Shaping a nanobody against an integrating conjugative element protein

A tryptophan on one of the target's helices offers a broad aromatic face to an approaching binder. The target is an integrating conjugative element protein from Pseudomonadota, and the site around this tryptophan is mostly helical, mixing hydrophobic and polar side chains, with further residues supplied by loops.

The target sequence is: MLVITDSRHPVKTMGGERLIELDEAYRIEAELSAELPAEPEQATVLVKRRLNSGGTDLQRRIASAYQGVTDAWSLGITSIPAVVVDQRYVVYGEPDVARAVARIEQHRRAQP

The binder is a nanobody, with the starting sequence: EVQLLESGGGLVQPGGSLRLSCAASGFTLSNYEMSWVRQAPGKGPEWVSGIGVSDAHTYYADSVQGRFTISRDNSKNTLYLQMNSLRAEDTAVYYCARFTLVVDIRRDTTGVYDSRGQGTLVTVSS

Backbone model:
Amino acid sequence: MLVITDSRHPVKTMGGERLIELDEAYRIEAELSAELPAEPEQATVLVKRRLNSGGTDLQRRIASAYQGVTDAWSLGITSIPAVVVDQRYVVYGEPDVARAVARIEQHRRAQP
Amino acid sequence: EVQLLESGGGLVQPGGSLRLSCAASGFTLSNYEMSWVRQAPGKGPEWVSGIGVSDAHTYYADSVQGRFTISRDNSKNTLYLQMNSLRAEDTAVYYCARFTLVVDIRRDTTGVYDSRGQGTLVTVSS
């Protein structure tokens, strides 16, 4: 189960969901770009140093952020918050994840 | 009209190399973050690599770190992925994708891919 949102659309979680924040990639880029020198070669050295000093935790954070954007895109997500079950059923605009899941289950039971 | 055209895929033996190209038209490549995403048969899409508006910002998934290199040639409006030390698990259709931040003056900034090409197939098999 996926919950797709960003830092400005908080959701009430129910536990066990994967949370995707679509602005995380932007926040990482901003952190890496903070106070860069004007000279492009010097800026490149500093960004690469920051990437290296962040270690495996930063690498995982980056990969997770961009994979989240990829998953949202693959699923055709057009609005947030979005609750996705079985990579197939979506509820938009319901920040209470348990309620969104209940609506999906009600819809599934109503299908022939 | 925005278009992305991937090429350079093919059949290669484990340990081999390929260079993928993504020719962009309808926009200036250097104004956008770009990503490579791959999809193996029967699996969900996997983000592989990204490059920021500044070429200093290159990122890689753990599965390809040290083996793949993303780059672009702004004079040719083309994105590249150099793939070395290829493994069977790298077999997939590879897509390039344009990353865009959606800014609504009354809402938040959200990262999305707004374009991709048709993909190019990479098969790694002995």

Residues are numbered sequentially along each chain, without an antibody numbering scheme. All structures and effects on binding described here are computed, and none has been measured.

At the start, the nanobody's framework residues Val37, Pro45, Trp47 and Arg116 lie along the target's helical stretch from Ala63 to Ser74. Among its binding loops, CDR1 reaches target Tyr66, CDR2 meets the surface around target Leu32 and Val47, and CDR3 extends from the helices to target Arg8 and His9. Each step is compared with the parent sequence, the best design up to that point.

The first step changes binder tyrosine 59 to threonine and phenylalanine 99 to tryptophan, and it scores far below the parent sequence. In CDR2, Tyr59 lies against target Leu32, Leu51, Ile62 and Tyr66 and hydrogen bonds to target Glu29. In CDR3, Phe99 touches target Ala25, Tyr66 and Val69. The variant cannot be placed reliably on the target. Threonine may be too small or tryptophan too bulky, but their effects cannot be separated.

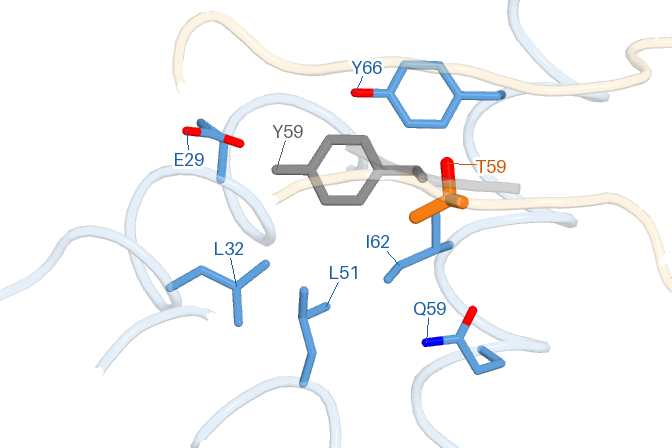
Binder tyrosine 59 to threonine, with the old side chain gray, the new one orange, and target residues including Glu29, Leu32 and Tyr66 blue. These views use one predicted model apiece and draw its polar contacts as dashes; the text goes by what most predictions agree on, which may be fewer bonds.

Mutating binder tyrosine 59 to asparagine alone gives a design predicted to bind worse. Its position on the target is again uncertain. Asparagine can form hydrogen bonds, but it is probably too short and polar to replace a ring that spans a hydrophobic patch and reaches target Glu29.

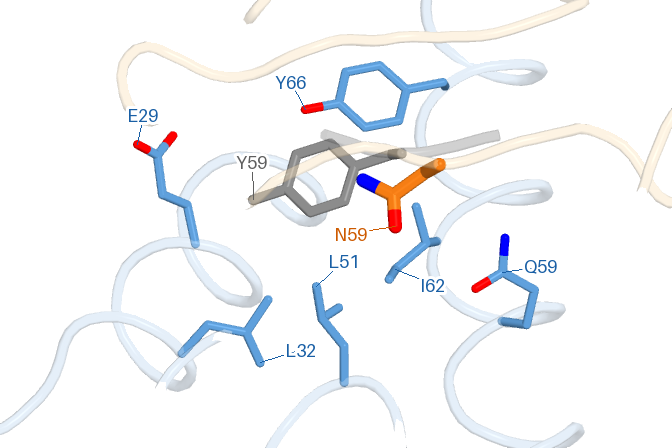
Binder tyrosine 59 to asparagine, among target Glu29, Leu32, Leu51, Ile62 and Tyr66.

With binder alanine 56 to glycine added to tyrosine 59 to asparagine, the result also scores below the parent sequence. Ala56, in CDR2, rests on target Thr44 and Val47, and glycine removes its methyl group. No dependable complex emerges, and since the asparagine is unfavorable by itself, the glycine's contribution is unclear.

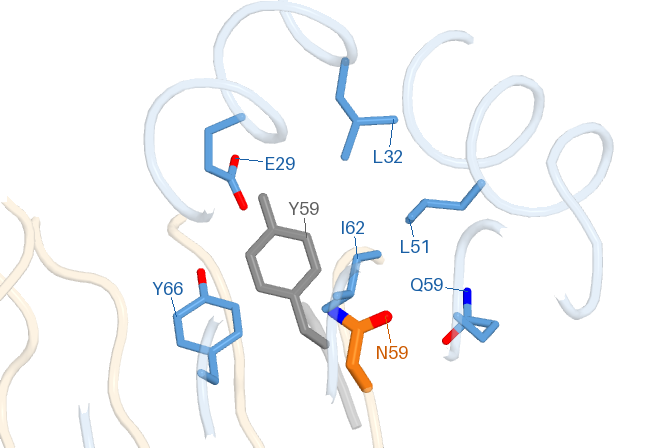
Binder tyrosine 59 to asparagine, with target Leu32, Leu51, Gln59 and Tyr66 nearby.

The next step takes binder aspartate 114 to isoleucine and scores above the parent sequence. This CDR3 aspartate has no stable partner on the target, whereas isoleucine settles against target Trp73. Covering the indole ring with a branched hydrocarbon plausibly helps, as may removing the charge. Elsewhere, binder Val112 gains contact with target Leu22, while binder Val37 leaves target Thr70, among other shifts. Ile114 is carried forward.

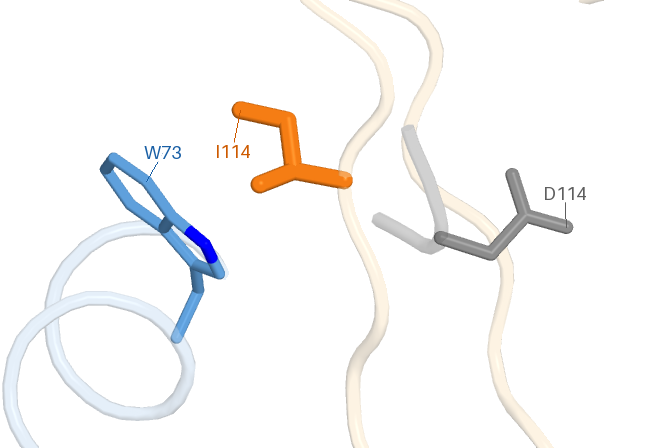
Binder aspartate 114 to isoleucine, beside target Trp73.

Changing binder valine 112 to proline, also in CDR3, yields a design predicted to bind better. Valine touches target Leu22 and Trp73, yet proline makes no persistent contact in this model, so the local contacts do not explain the gain. Proline restricts the backbone and may favor a useful loop shape. Farther away, binder Ala56 picks up target Lys48. Pro112 joins the parent sequence.

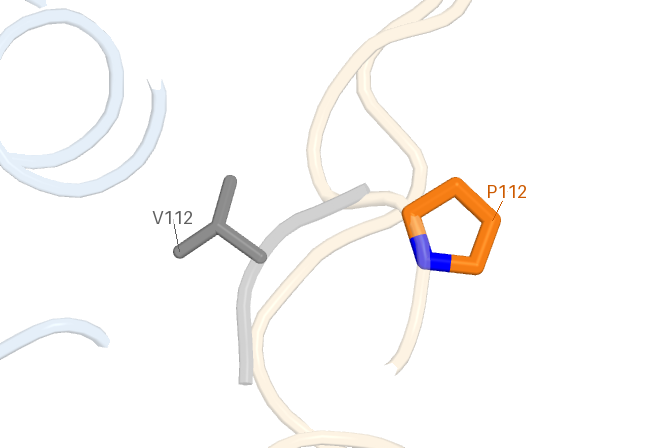
Binder valine 112 to proline, with the old binder laid onto the new pose and no target residue close enough to draw.

Together, binder tyrosine 59 to methionine and leucine 101 to isoleucine score far below the parent sequence. Methionine retains target Ile62 and Tyr66 but gives up Leu32, Leu51 and the hydrogen bond to Glu29. In CDR3, residue 101 only grazes target Val69 before, and Leu22 and Val69 after. Binder Asp108 also loses its hydrogen bond to target His9. Poorer coverage of the hydrophobic patch is a likely cost, although neither mutation is isolated.

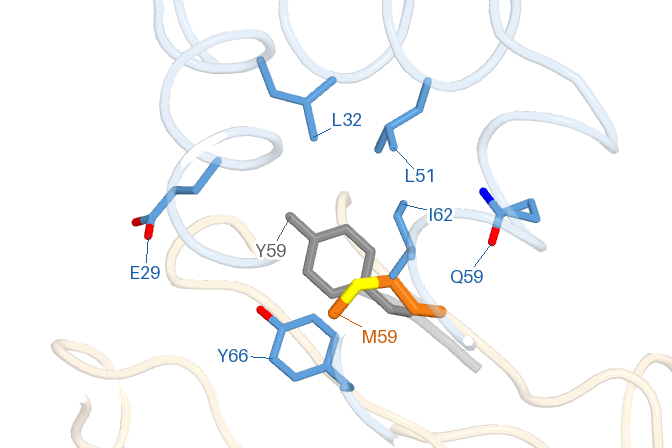
Binder tyrosine 59 to methionine, among target Glu29, Leu32, Leu51, Ile62 and Tyr66.

When binder phenylalanine 99 is mutated to glycine, the nanobody is predicted to bind far worse. The phenyl ring sits against target Tyr66 and Val69, and without it no trustworthy arrangement of the complex is found. Glycine probably leaves a hydrophobic gap and may also loosen the base of CDR3.

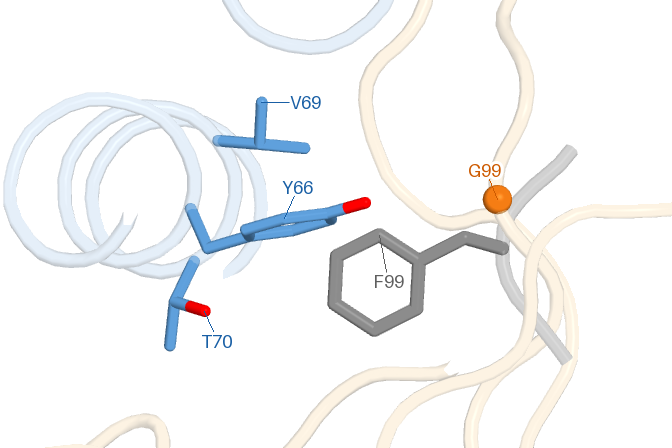
Binder phenylalanine 99 to glycine, facing target Tyr66, Val69 and Thr70.

A step combining binder tyrosine 59 to asparagine with tyrosine 113 to asparagine scores below the parent sequence. Asn59 keeps only target Ile62. In CDR3, Tyr113 nestles among target Leu22, Val69, Ala72, Trp73 and Ile77, hydrogen bonding to the Ile77 backbone, while Asn113 holds none of these. Both mutations strip aromatic surface from hydrophobic partners, but the separate cost at position 113 is unknown.

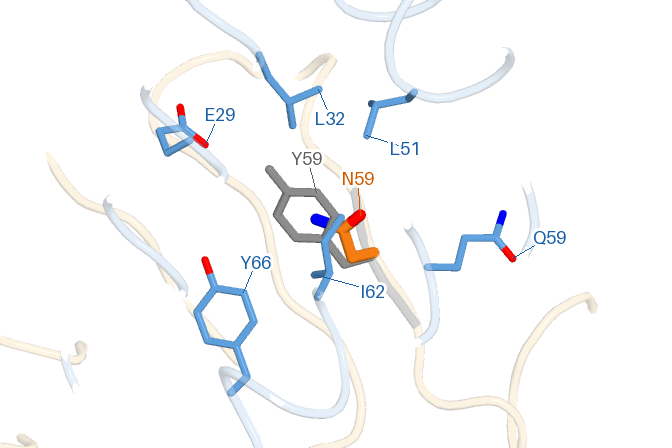
Binder tyrosine 59 to asparagine, shown with target Glu29, Leu32, Ile62 and Tyr66.

Binder tyrosine 59 to arginine, paired with isoleucine 114 to asparagine, is predicted to bind far worse. The pair removes both the ring on the patch around target Leu32 and the hydrocarbon on target Trp73, and the new contacts cannot be assigned with confidence. Arginine could in principle pair with target Glu29, but its charge may be poorly accommodated among the leucines.

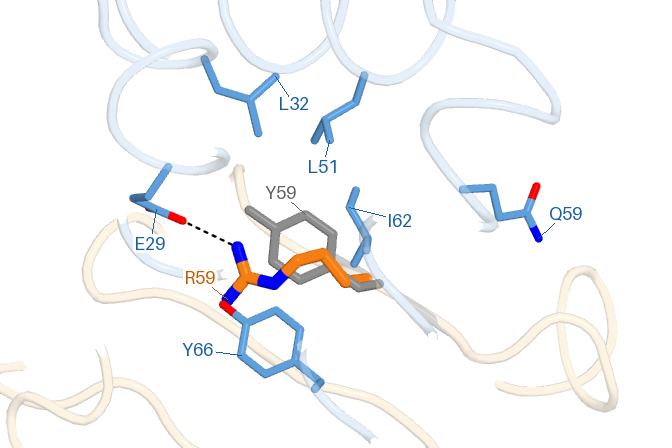
Binder tyrosine 59 to arginine, near target Glu29, Leu32, Leu51 and Ile62.

Mutating binder tyrosine 59 to methionine and arginine 106 to glutamine gives a design that scores below the parent sequence. Methionine again reaches only target Ile62 and Tyr66, and the hydrogen bond from binder Asp108 to target His9 again disappears. CDR3 position 106 has no lasting target contact in either form, so the visible losses point toward position 59 without proving it responsible.

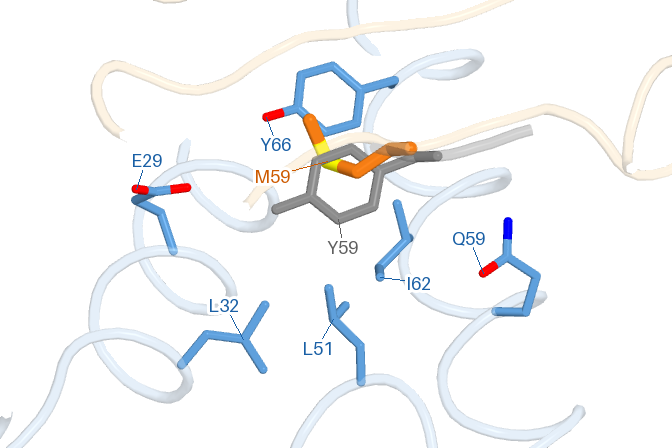
Binder tyrosine 59 to methionine, with target Leu32, Leu51, Ile62 and Tyr66 around it.

The pairing of binder isoleucine 105 to methionine with isoleucine 114 to asparagine scores about level with the parent sequence. In CDR3, Met105 reaches target Thr78 and Ile80, where isoleucine had no steady hold, while Asn114 lets go of target Trp73. A gain may offset a loss, or position 114 may tolerate a neutral polar residue. Neither mutation is kept.

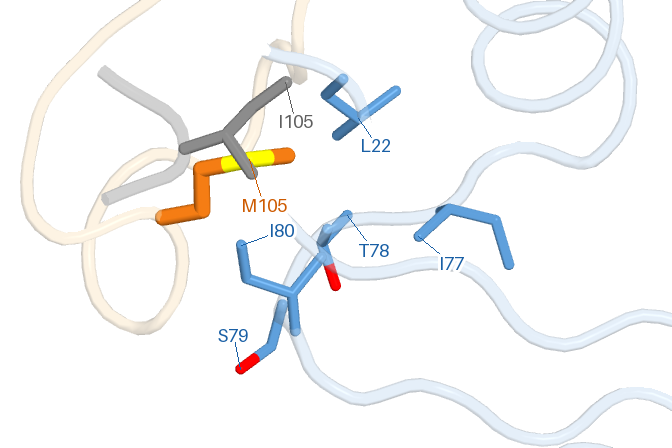
Binder isoleucine 105 to methionine, near target Leu22, Thr78, Ser79 and Ile80.

With binder leucine 29 to phenylalanine and glycine 111 to lysine, the design is predicted to bind better. Position 29, in CDR1, makes no stable target contact before or after. In CDR3, Lys111 lies against target Thr78, where glycine had no consistent partner. The long lysine side chain may add useful packing, though an indirect effect of phenylalanine on CDR1 is also possible. Both mutations are carried forward.

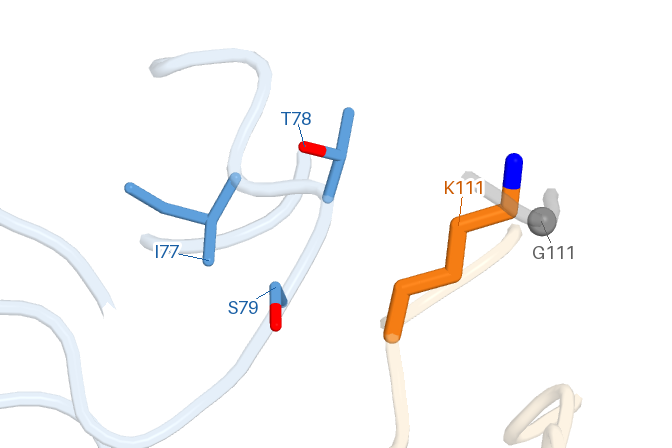
Binder glycine 111 to lysine beside target Ile77, Thr78 and Ser79, with the old binder laid onto the new pose.

Changing binder glutamate 33 to lysine and threonine 109 to glutamate leaves predicted binding essentially unchanged. In CDR1, lysine turns a close approach of like charges into a salt bridge with target Glu29 and preserves the hydrogen bond to target Tyr66. In CDR3, however, Thr109 hydrogen bonds to target Ser79 and the Ile80 backbone, whereas glutamate merely brushes Thr78 and Ser79. The effects may cancel, and the parent sequence stands.

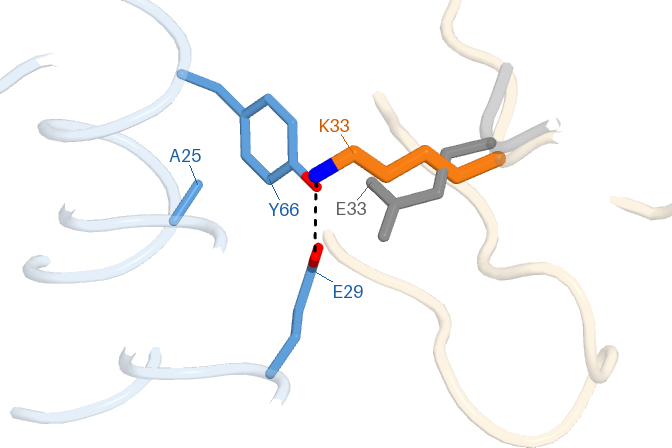
Binder glutamate 33 to lysine, with target Ala25, Glu29 and Tyr66.

Binder glutamate 33 to leucine and tyrosine 59 to tryptophan together score below the parent sequence. Leucine trades the hydrogen bond to target Tyr66 for packing against target Ala25, Tyr26 and Glu29 and a backbone hydrogen bond to Tyr26. Tryptophan keeps the tyrosine's hydrophobic partners and adds target Leu58 and Gln59. Meanwhile, binder Ala56 loses target Thr44 and Val47, suggesting that the added contacts come at the price of displacing CDR2.

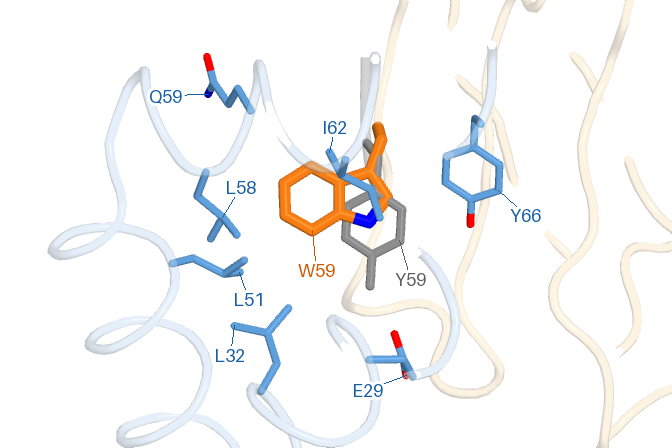
Binder tyrosine 59 to tryptophan, among target Leu32, Leu51, Leu58, Gln59, Ile62 and Tyr66.

In CDR3, binder phenylalanine 99 to tyrosine with threonine 110 to histidine is predicted to bind worse. Tyr99 keeps target Val69 and hydrogen bonds to Thr70 but leaves Tyr66. His110 exchanges target Ile80 for contact with Asp23 and a hydrogen bond to Asp6. Binder Asp108 gains a salt bridge to target Arg8 but loses His9, and binder Lys111 comes off target Thr78. The new polar interactions apparently do not repay those losses.

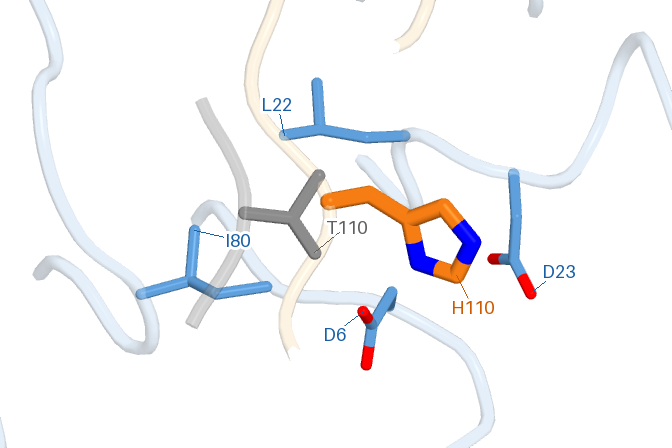
Binder threonine 110 to histidine, with target Asp6, Leu22, Asp23 and Ile80.

A step taking binder histidine 57 to alanine and valine 103 to proline scores above the parent sequence. His57, in CDR2, contacts target Glu29, Leu32 and Val47 and hydrogen bonds to Ser33, while alanine only skims target Val47 and Leu51. CDR3 position 103 has no regular target partner either way, although binder Leu101 gains target Asp23. These contacts do not readily explain the improvement; proline may stiffen the loop, or alanine may relieve crowding. Both are retained.

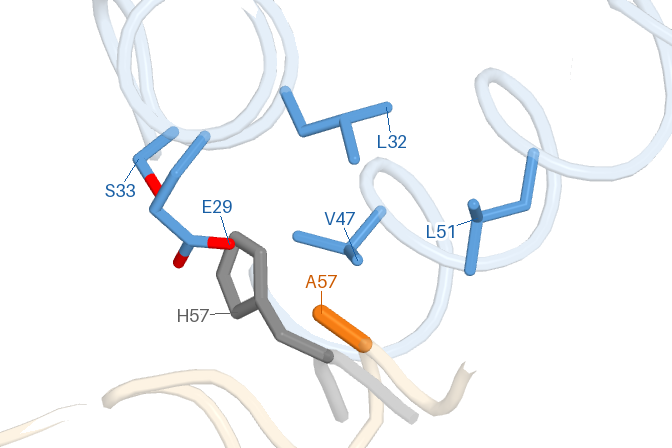
Binder histidine 57 to alanine, near target Glu29, Leu32, Ser33, Val47 and Leu51.

Mutating binder glycine 52 to serine makes no appreciable difference to predicted binding. Either residue at this CDR2 position makes only glancing contact with target Glu29, so the added hydroxyl seems to find little use. Glycine stays.

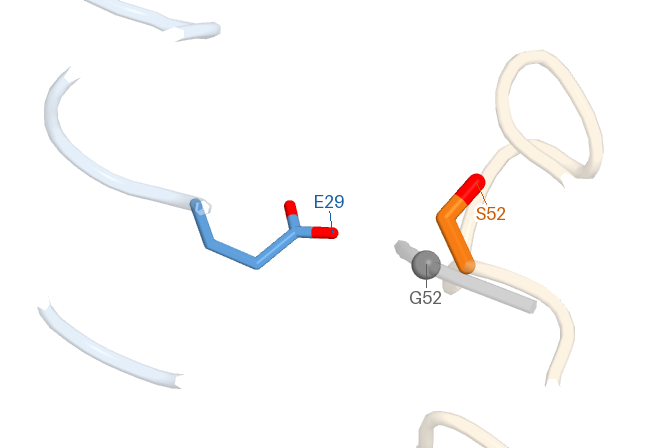
Binder glycine 52 to serine, beside target Glu29.

The best design overall carries Phe29, Ala57, Pro103, Lys111, Pro112 and Ile114. It is predicted to bind far better than the starting nanobody, and its interface is modelled with confidence.

Its sequence is: EVQLLESGGGLVQPGGSLRLSCAASGFTFSNYEMSWVRQAPGKGPEWVSGIGVSDAATYYADSVQGRFTISRDNSKNTLYLQMNSLRAEDTAVYYCARFTLVPDIRRDTTKPYISRGQGTLVTVSS

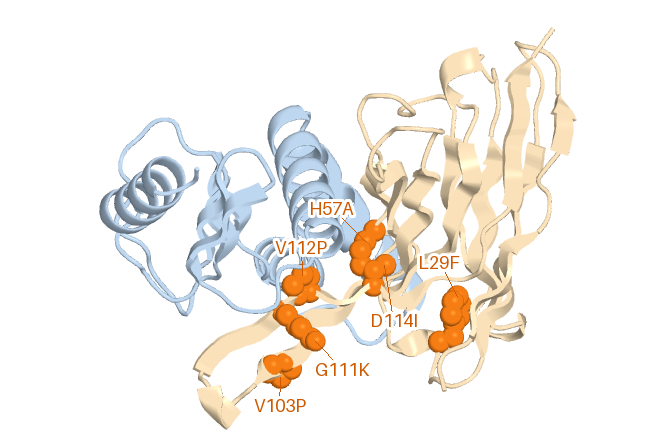
The whole final complex, with the target pale blue, the binder pale orange and the side chains that differ from the start as orange spheres.

The predictions favor a binder anchored by aromatic rings. Tyrosine at position 59 covers target Leu32, Leu51, Ile62 and Tyr66 while hydrogen bonding to Glu29, and phenylalanine at position 99 meets target Tyr66 and Val69. Framework Pro45 and Trp47, never varied here, lie along the same helix and form backbone hydrogen bonds to target Gln67. Against target Trp73, isoleucine is preferred to aspartate at binder position 114. Along the target's loops, the best model uses an acidic Asp108 for target Arg8 and His9, a small hydroxyl-bearing Thr109 for target Ser79 and Ile80, and a long Lys111 for target Thr78. Proline is favored at binder position 112, whereas Phe29 with Lys111, and Ala57 with Pro103, are supported only as pairs.

The predictions argue against removing the ring at binder position 99 and against replacing Tyr59, since every design lacking that tyrosine scores below its parent sequence, although only asparagine is tested alone. They also discourage adding bulk or hydrogen bonds where these come at the expense of existing packing.